Scientist: The target is the bacterial ribosomal protein S18 acetylase RimI: MREESKRKKDIHILLADMKYIDSCIEILQNSDLGRAYFSDYEKAANMLTYAVGQENIYVALDENEKCLGFIYYMTNGVFGSYPYLHIVAVKEEYRSCGIGKQLMKFFEDNASDSSSAKYFLTVDDFNPGAKKLYENLGYKCVGELPDFYKKGINCYLMMKRRG

The starting minibinder is: MPFKFFNPDNGYFFPMDDEERERLMRIAKRHIKELKNSGEAYRVLKKLYKSGNRPAFKRFIIWLVALRVLQKEEDDDDRR

In silico complex, binder last:
């Protein structure tokens, strides 16, 4: 009854402040992305602390204000006004409960108010689950960056048009 | 003109070693060759190479790939 019996989890999403930082670090470090690039606690903590201070992180909270996931994205100054998703991460025991999709919808609804918006992200080849999530949401691979983040790992640039 | 909106000093600084810097330089140059009006892109790349800021350098490379996609879409629309 594990994955098949899980139901969509009700959450609310709000701008992160520092009280959620430890939860975000733990969630990141217990993800495939975290194991690949953020096993060093100080690296994860410094990056997320900076991002929270820049107001680039939103957290998904349950009815008890428990942090179940987060999304880190940028809207300006990086991709000439196109939204760019850096990280979406969900607490391991709550994966497949619709939290990732809800965070992605929040990103797409809030990162641009243009009807012609385009959304960009990258995903590594070792993370086919995330790539499938993005494909199911309408993202398409538009470029490849072999050996980009780490030698021997292919990285896909993905794009979605609004609408 | 598209490179005026890229700020290489905006963001978290994390240094690169020489091997990674040279690797990212080769990747960046490959993608710049495929762009129209590549001169400004090389200027920004030179600044990034000197600074050694890994996240900014990586963001720039991702931007180069995205820009090529956007230029191709613009060209296809013009043919219609």
């Amino acid at each position: 009854m594990r994955e098949e019996s899980k139901r969509k989890k009700d959450i609310h999403i709000l701008l992160a402040d520092m009280k959620y930082i430890d939860s975000c670090i733990e969630i990141l470090q217990n993800s495939d992305l975290g194991r690949a690039y953020f096993s060093d606690y100080e690296k994860a903590a410094n990056m997320l602390t900076y991002a929270v201070g820049q107001e680039n992180i939103y957290v998904a909270l349950d009815e008890n204000e428990k942090c179940l996931g987060f999304i880190y994205y940028m809207t300006n100054g990086v991709f000439g006004s196109y939204p760019y998703l850096h990280i979406v991460a969900v607490k391991e025991e709550y994966r497949s409960c619709g939290i990732g999709k809800q965070l992605m919808k929040f990103f797409e609804d809030n990162a641009s108010d243009s009807s012609s918006a385009k959304y960009f992200l990258t995903v590594d080849d070792f993370n086919p689950g995330a790539k499938k999530l993005y494909e199911n949401l309408g993202y398409k691979c538009v470029g490849e960056l072999p050996d980009f983040y780490k030698k021997g790992i292919n990285c896909y640039l993905m794009m979605k048009r609004r609408g | 003109m598209p490179f005026k909106f890229f700020n290489p000093d905006n963001g978290y600084f994390f240094p690169m070693d020489d091997e990674e810097r040279e690797r990212l330089m080769r990747i960046a140059k490959r993608h710049i060759k495929e762009l129209k009006n590549s001169g400004e892109a090389y200027r920004v790349l030179k600044k990034l190479y000197k600074s050694g800021n890994r996240p900014a350098f990586k963001r720039f490379i991702i931007w180069l790939v995205a820009l090529r996609v956007l230029q191709k879409e613009e060209d296809d629309d013009d043919r219609r």

Colleague: Every structure and outcome here is predicted by computation, and none is measured.

Scientist: The first trial swaps R59S, I61V and E73D, all in the binder's helix 3. What happens?

Colleague: The score is about level, so the starting design remains the incumbent. S59 trades packing on target V78 for hydrogen bonds to the G77 and F79 backbone. V61 still meets target F148, and D73 keeps the salt bridge to R161 while adding one to K118.

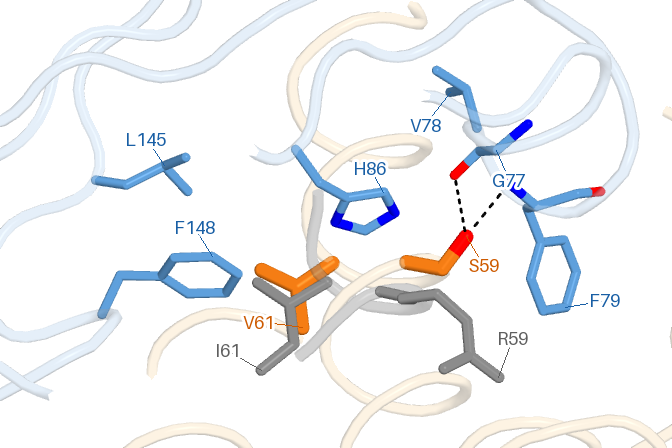
R59S and I61V near target G77, F79 and F148, with old side chains gray, new ones orange and target residues blue. These views use one predicted model apiece and draw its polar contacts as dashes; the discussion ignores those that don't recur across predictions.

Scientist: What about L24W and H31D in helix 1, with W63L in helix 3?

Colleague: That design is inferior by the score. W24 spreads from target F148 onto L145 and P146, but D31 loses the packing on L145, and L63 gives up target Y82 for V78. The pose shifts, and binder R23 changes backbone partners. Charge may be unwelcome beside that leucine.

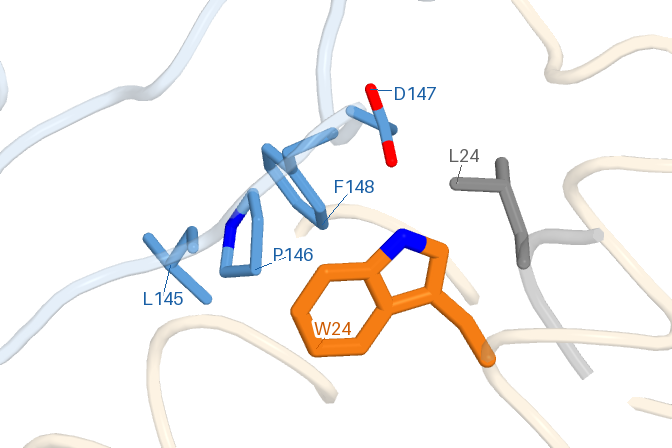
L24W beside target L145, P146 and F148.

Scientist: And G11I in the opening loop, with R23I and W63Q?

Colleague: By the score, it is inferior. I11 only grazes target Y50, as glycine does. Q63 finds backbone hydrogen bonds at target G77 and F79 but leaves Y82. Isoleucine's side chain cannot replace R23's hydrogen bonds to the target's D147 and F148 backbone, a plausible cost.

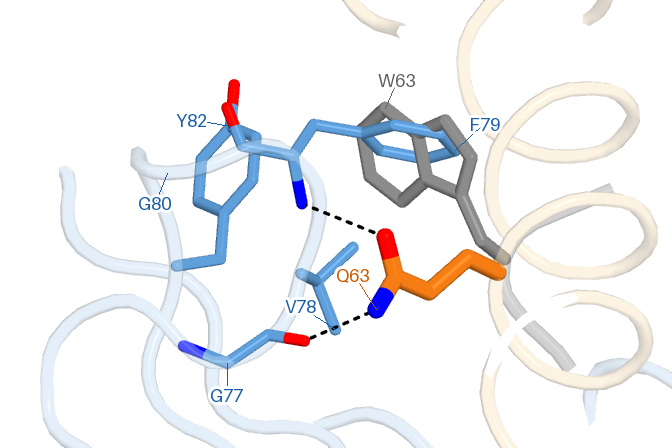
W63Q beside target G77, V78 and F79.

Scientist: How do N10L, L24A and A66G fare?

Colleague: They give an inferior score. L10 brushes target Y50, and A24 still reaches F148. In helix 3, G66 loses alanine's packing on target F120. Glycine also tends to destabilize helices, which may contribute.

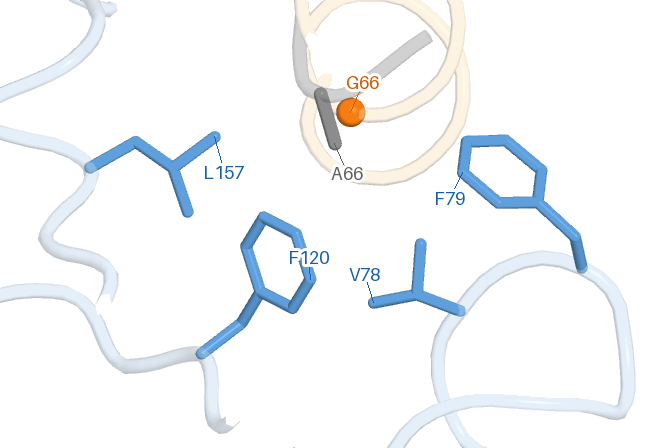
A66G near target F79, F120 and L157.

Scientist: What of M1L, with K58E and V69A in helix 3?

Colleague: This design is superior by the score and becomes the incumbent. Position 1 stays off the target, E58 packs on target F148 and Y149 as lysine does, and A69 retains V142. Binder V65 gains target G143, while binder R54 escapes the like charge of target K43 and hydrogen-bonds to the Y149 backbone. The smaller alanine may let the helix settle closer, though no swap is tested alone.

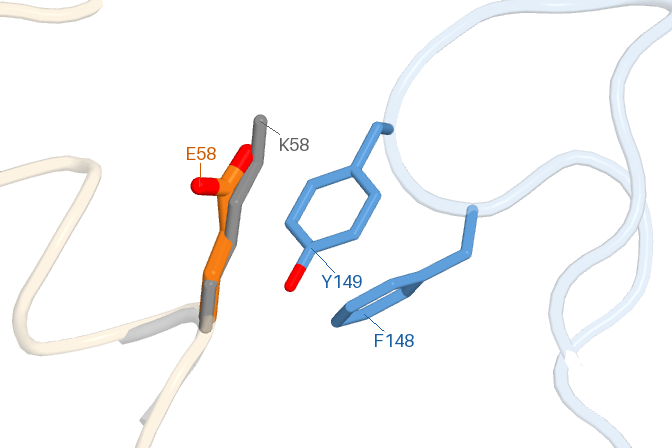
K58E against target F148 and Y149.

Scientist: Next, F5L, R23Y and A69L?

Colleague: The result is far inferior by the score. L5 touches the target lightly, like phenylalanine. Y23 packs on target D147 and K151 but loses the hydrogen bond to F148. L69 still meets target V142, yet binder V65 loses G143, suggesting that bulk props the helix away.

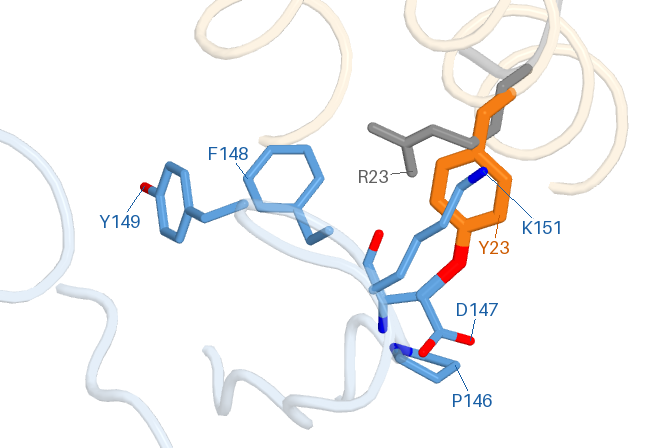
R23Y near target D147, F148 and K151.

Scientist: And R23Y paired with I61W?

Colleague: Its score is far inferior. Y23 engages only target D147, whereas arginine also holds the F148 backbone. W61 adds target L145 to F148, so extra contact does not guarantee improvement. Losing arginine is a shared suspect, but tryptophan could also crowd the site.

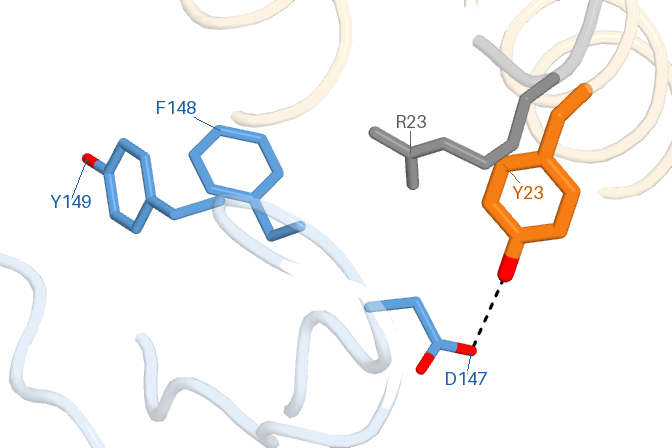
R23Y beside target D147 and F148.

Scientist: What do W63F, V65I and A69I do to helix 3?

Colleague: They leave the design far inferior by the score. F63 merely skims target F79, where tryptophan packs. I65 keeps target L145 and L157 but loses G143, and I69 stays on V142. The pose moves, perhaps because this face cannot accommodate both larger side chains.

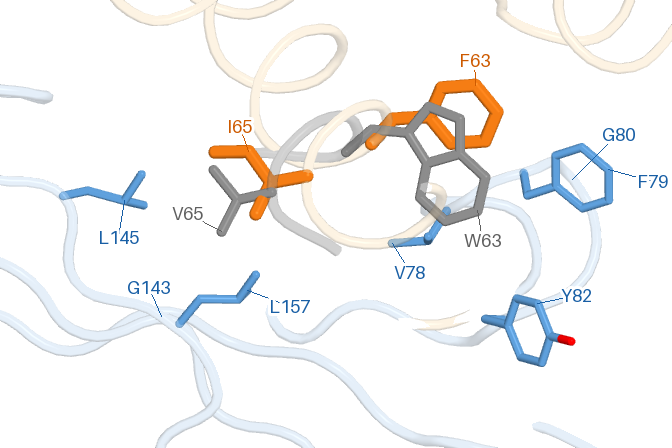
W63F and V65I near target F79, G143, L145 and L157.

Scientist: How about F5L, N10Y and Y12V in the opening loop?

Colleague: The score is essentially unchanged, and the incumbent stays. L5 remains peripheral, and V12 keeps target Y50 while exchanging M47 for N46. Y10, unlike asparagine, packs on target Y50 and M74 and hydrogen-bonds to N56, without net benefit.

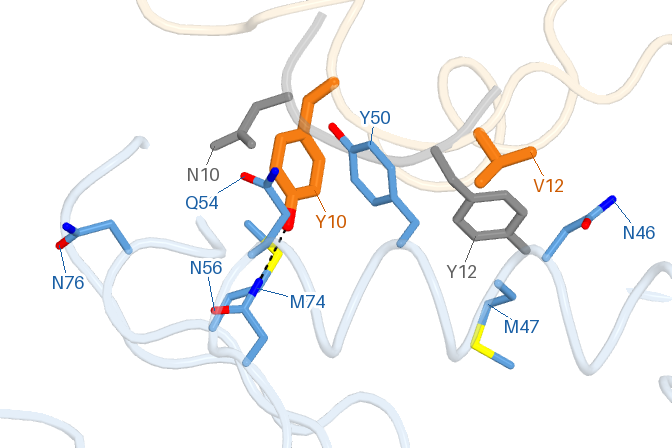
N10Y and Y12V near target N46, Y50, N56 and M74.

Scientist: What comes of I61E, I62V and A66R?

Colleague: A far inferior design by the score, with no reliable pose to inspect. In the incumbent, these helix 3 residues cover target F79, Y84, F120, T122 and F148. Pushing charges into that largely hydrophobic surface is a likely problem.

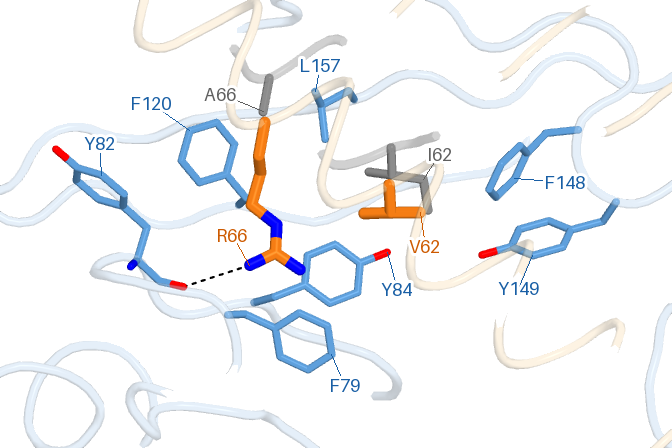
I62V and A66R with target Y84, F120 and F148.

Scientist: And G11Y with R59M?

Colleague: The pair is superior by the score and carries forward. Y11 packs on target M74, where glycine only brushes Y50. M59 lies against target Y84, whereas the incumbent's arginine has no stable partner. Binder D9 also gains a backbone hydrogen bond to target Y50. Both swaps plausibly cover exposed hydrophobic surface.

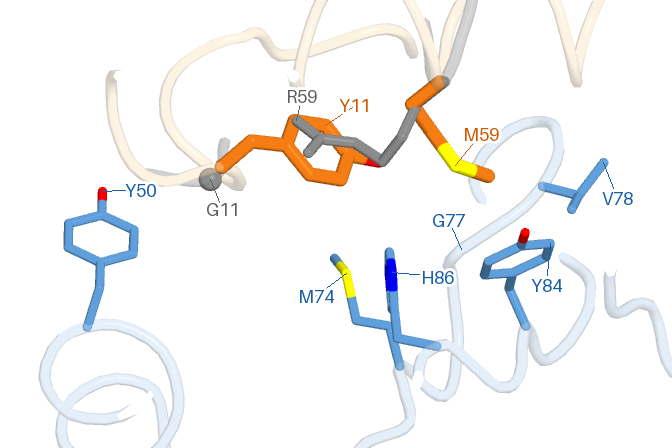
G11Y and R59M near target M74 and Y84.

Scientist: What about L24V in helix 1 and L67F in helix 3?

Colleague: The score hardly distinguishes this from the incumbent, which stays. V24 loses target F148, and F67 packs on F79 just as leucine does. The contact at 24 looks dispensable.

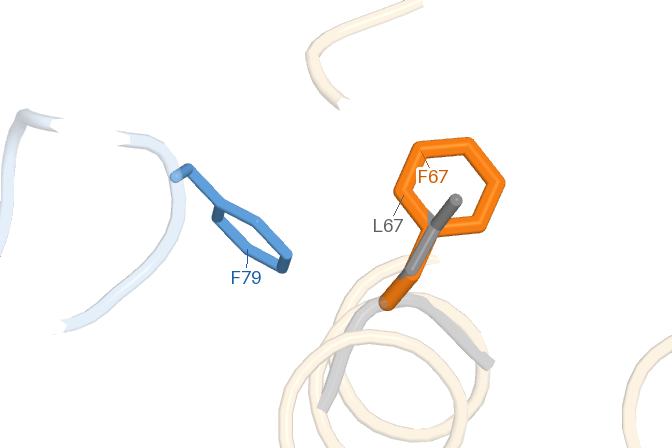
L67F against target F79.

Scientist: Now F14Y in the loop, L48V in helix 2 and R54V in helix 3?

Colleague: By the score this is superior, making it the new incumbent. Y14 keeps the packing on target K43, and position 48 stays off the target. V54 gives up the hydrogen bond to target Y149, while binder M59 gains H86 and some other packing disappears. The contacts do not clearly explain the gain.

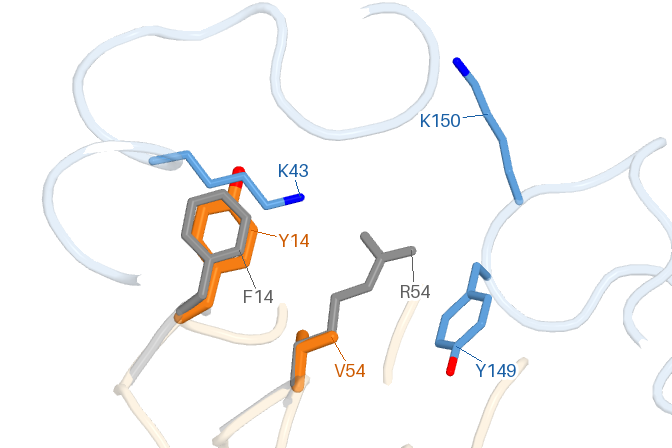
F14Y and R54V near target K43 and Y149.

Scientist: How does Y12M do with V65A?

Colleague: It scores about the same and is not kept. In the loop, M12 adds target N46 to M47 and Y50. A65 loses target G143 and only skims L145 and L157, so shrinking here seems tolerable.

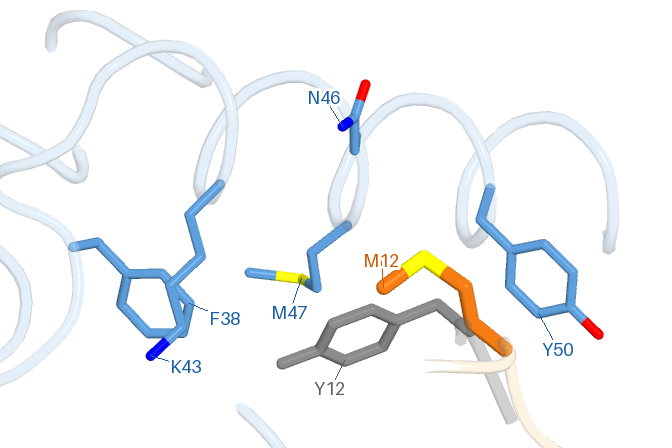
Y12M near target N46, M47 and Y50.

Scientist: And Y12M with D9N and D77A?

Colleague: Neither superior nor inferior by the score. M12 again adds target N46, N9 loses the backbone hydrogen bond to Y50, and binder position 77, in helix 3, remains clear of the target.

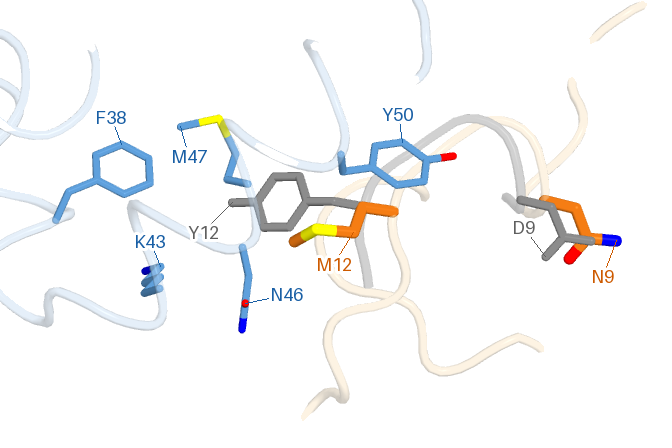
Y12M and D9N near target N46 and Y50.

Scientist: What if Y12M comes with Y14E?

Colleague: The score stays comparable. M12 packs as before. E14 could in principle pair with target K43, but it only grazes the lysine that tyrosine packs against.

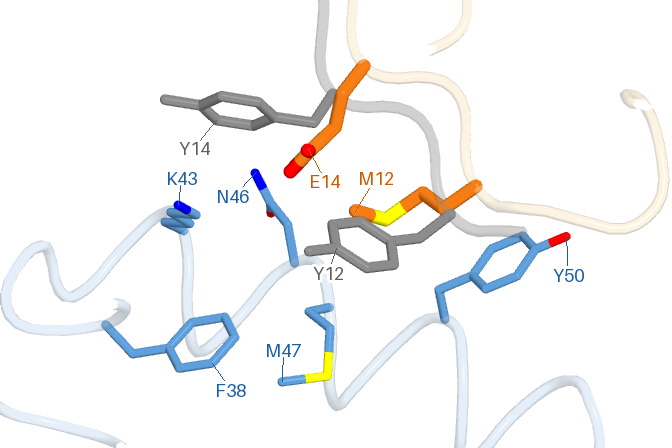
Y12M and Y14E near target K43, M47 and Y50.

Scientist: What about F5V, N10M and Y11M?

Colleague: They tie with the incumbent by the score. V5 stays marginal, M10 firms up asparagine's light touch on target M74 and adds G77, and M11 moves from M74 to H86. The loop seems able to cover this patch in different ways.

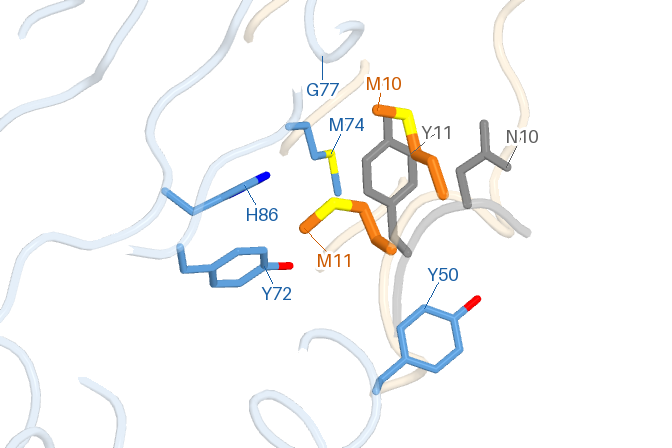
Y11M and N10M near target M74, G77 and H86.

Scientist: And Y12M with K29D in helix 1?

Colleague: There is no real change in score. M12 again reaches target N46, and position 29 has no steady target contact with either charge. As in the other Y12M trials, binder M59 loses target H86, which may offset any gain.

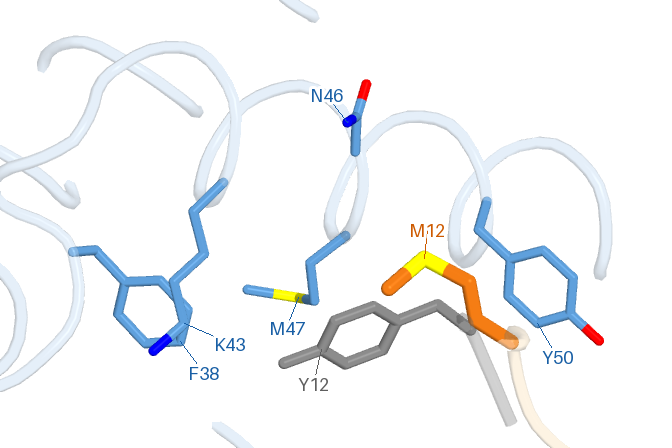
Y12M beside target N46, M47 and Y50.

Scientist: Which design comes out best overall?

Colleague: The one carrying M1L, G11Y, F14Y, L48V, R54V, K58E, R59M and V69A. It is far superior to the start by the score, with a confidently predicted interface.

Its sequence is: LPFKFFNPDNYYFYPMDDEERERLMRIAKRHIKELKNSGEAYRVLKKVYKSGNVPAFEMFIIWLVALRALQKEEDDDDRR

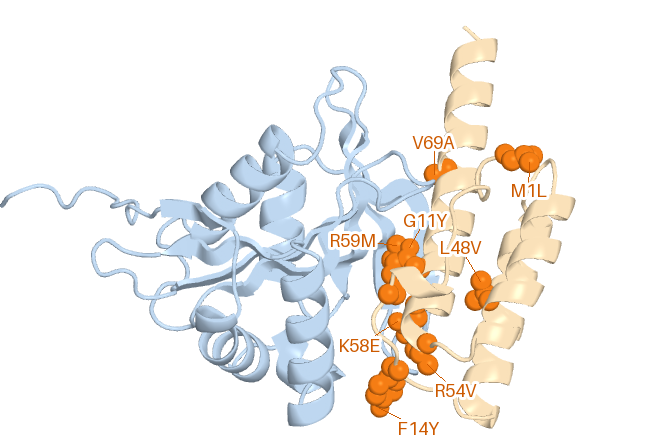
The final complex, with the target pale blue, the binder pale orange and changed side chains as orange spheres.

Scientist: What does this target want from a binder?

Colleague: The predictions favor a largely hydrophobic face on helix 3. Binder I61 and I62 cover target F148, with I62 also on Y84 and T122. M59 meets target Y84 and H86, and W63 lies along G77 to F79. Small side chains suit binder positions 65, 66 and 69, facing target L145, F120 and V142 respectively.

Around that face, the predictions favor R23 for hydrogen bonds to the target backbone, H31 on target L145, and an acid at 73 for target R161. The opening loop accepts varied nonpolar or aromatic side chains over target Y50 and M74.

They disfavor replacing R23 or W63, enlarging A69, putting glycine at 66, and placing charges at 61 and 66. Each warning comes from combined swaps, so the blame on any single residue remains an inference.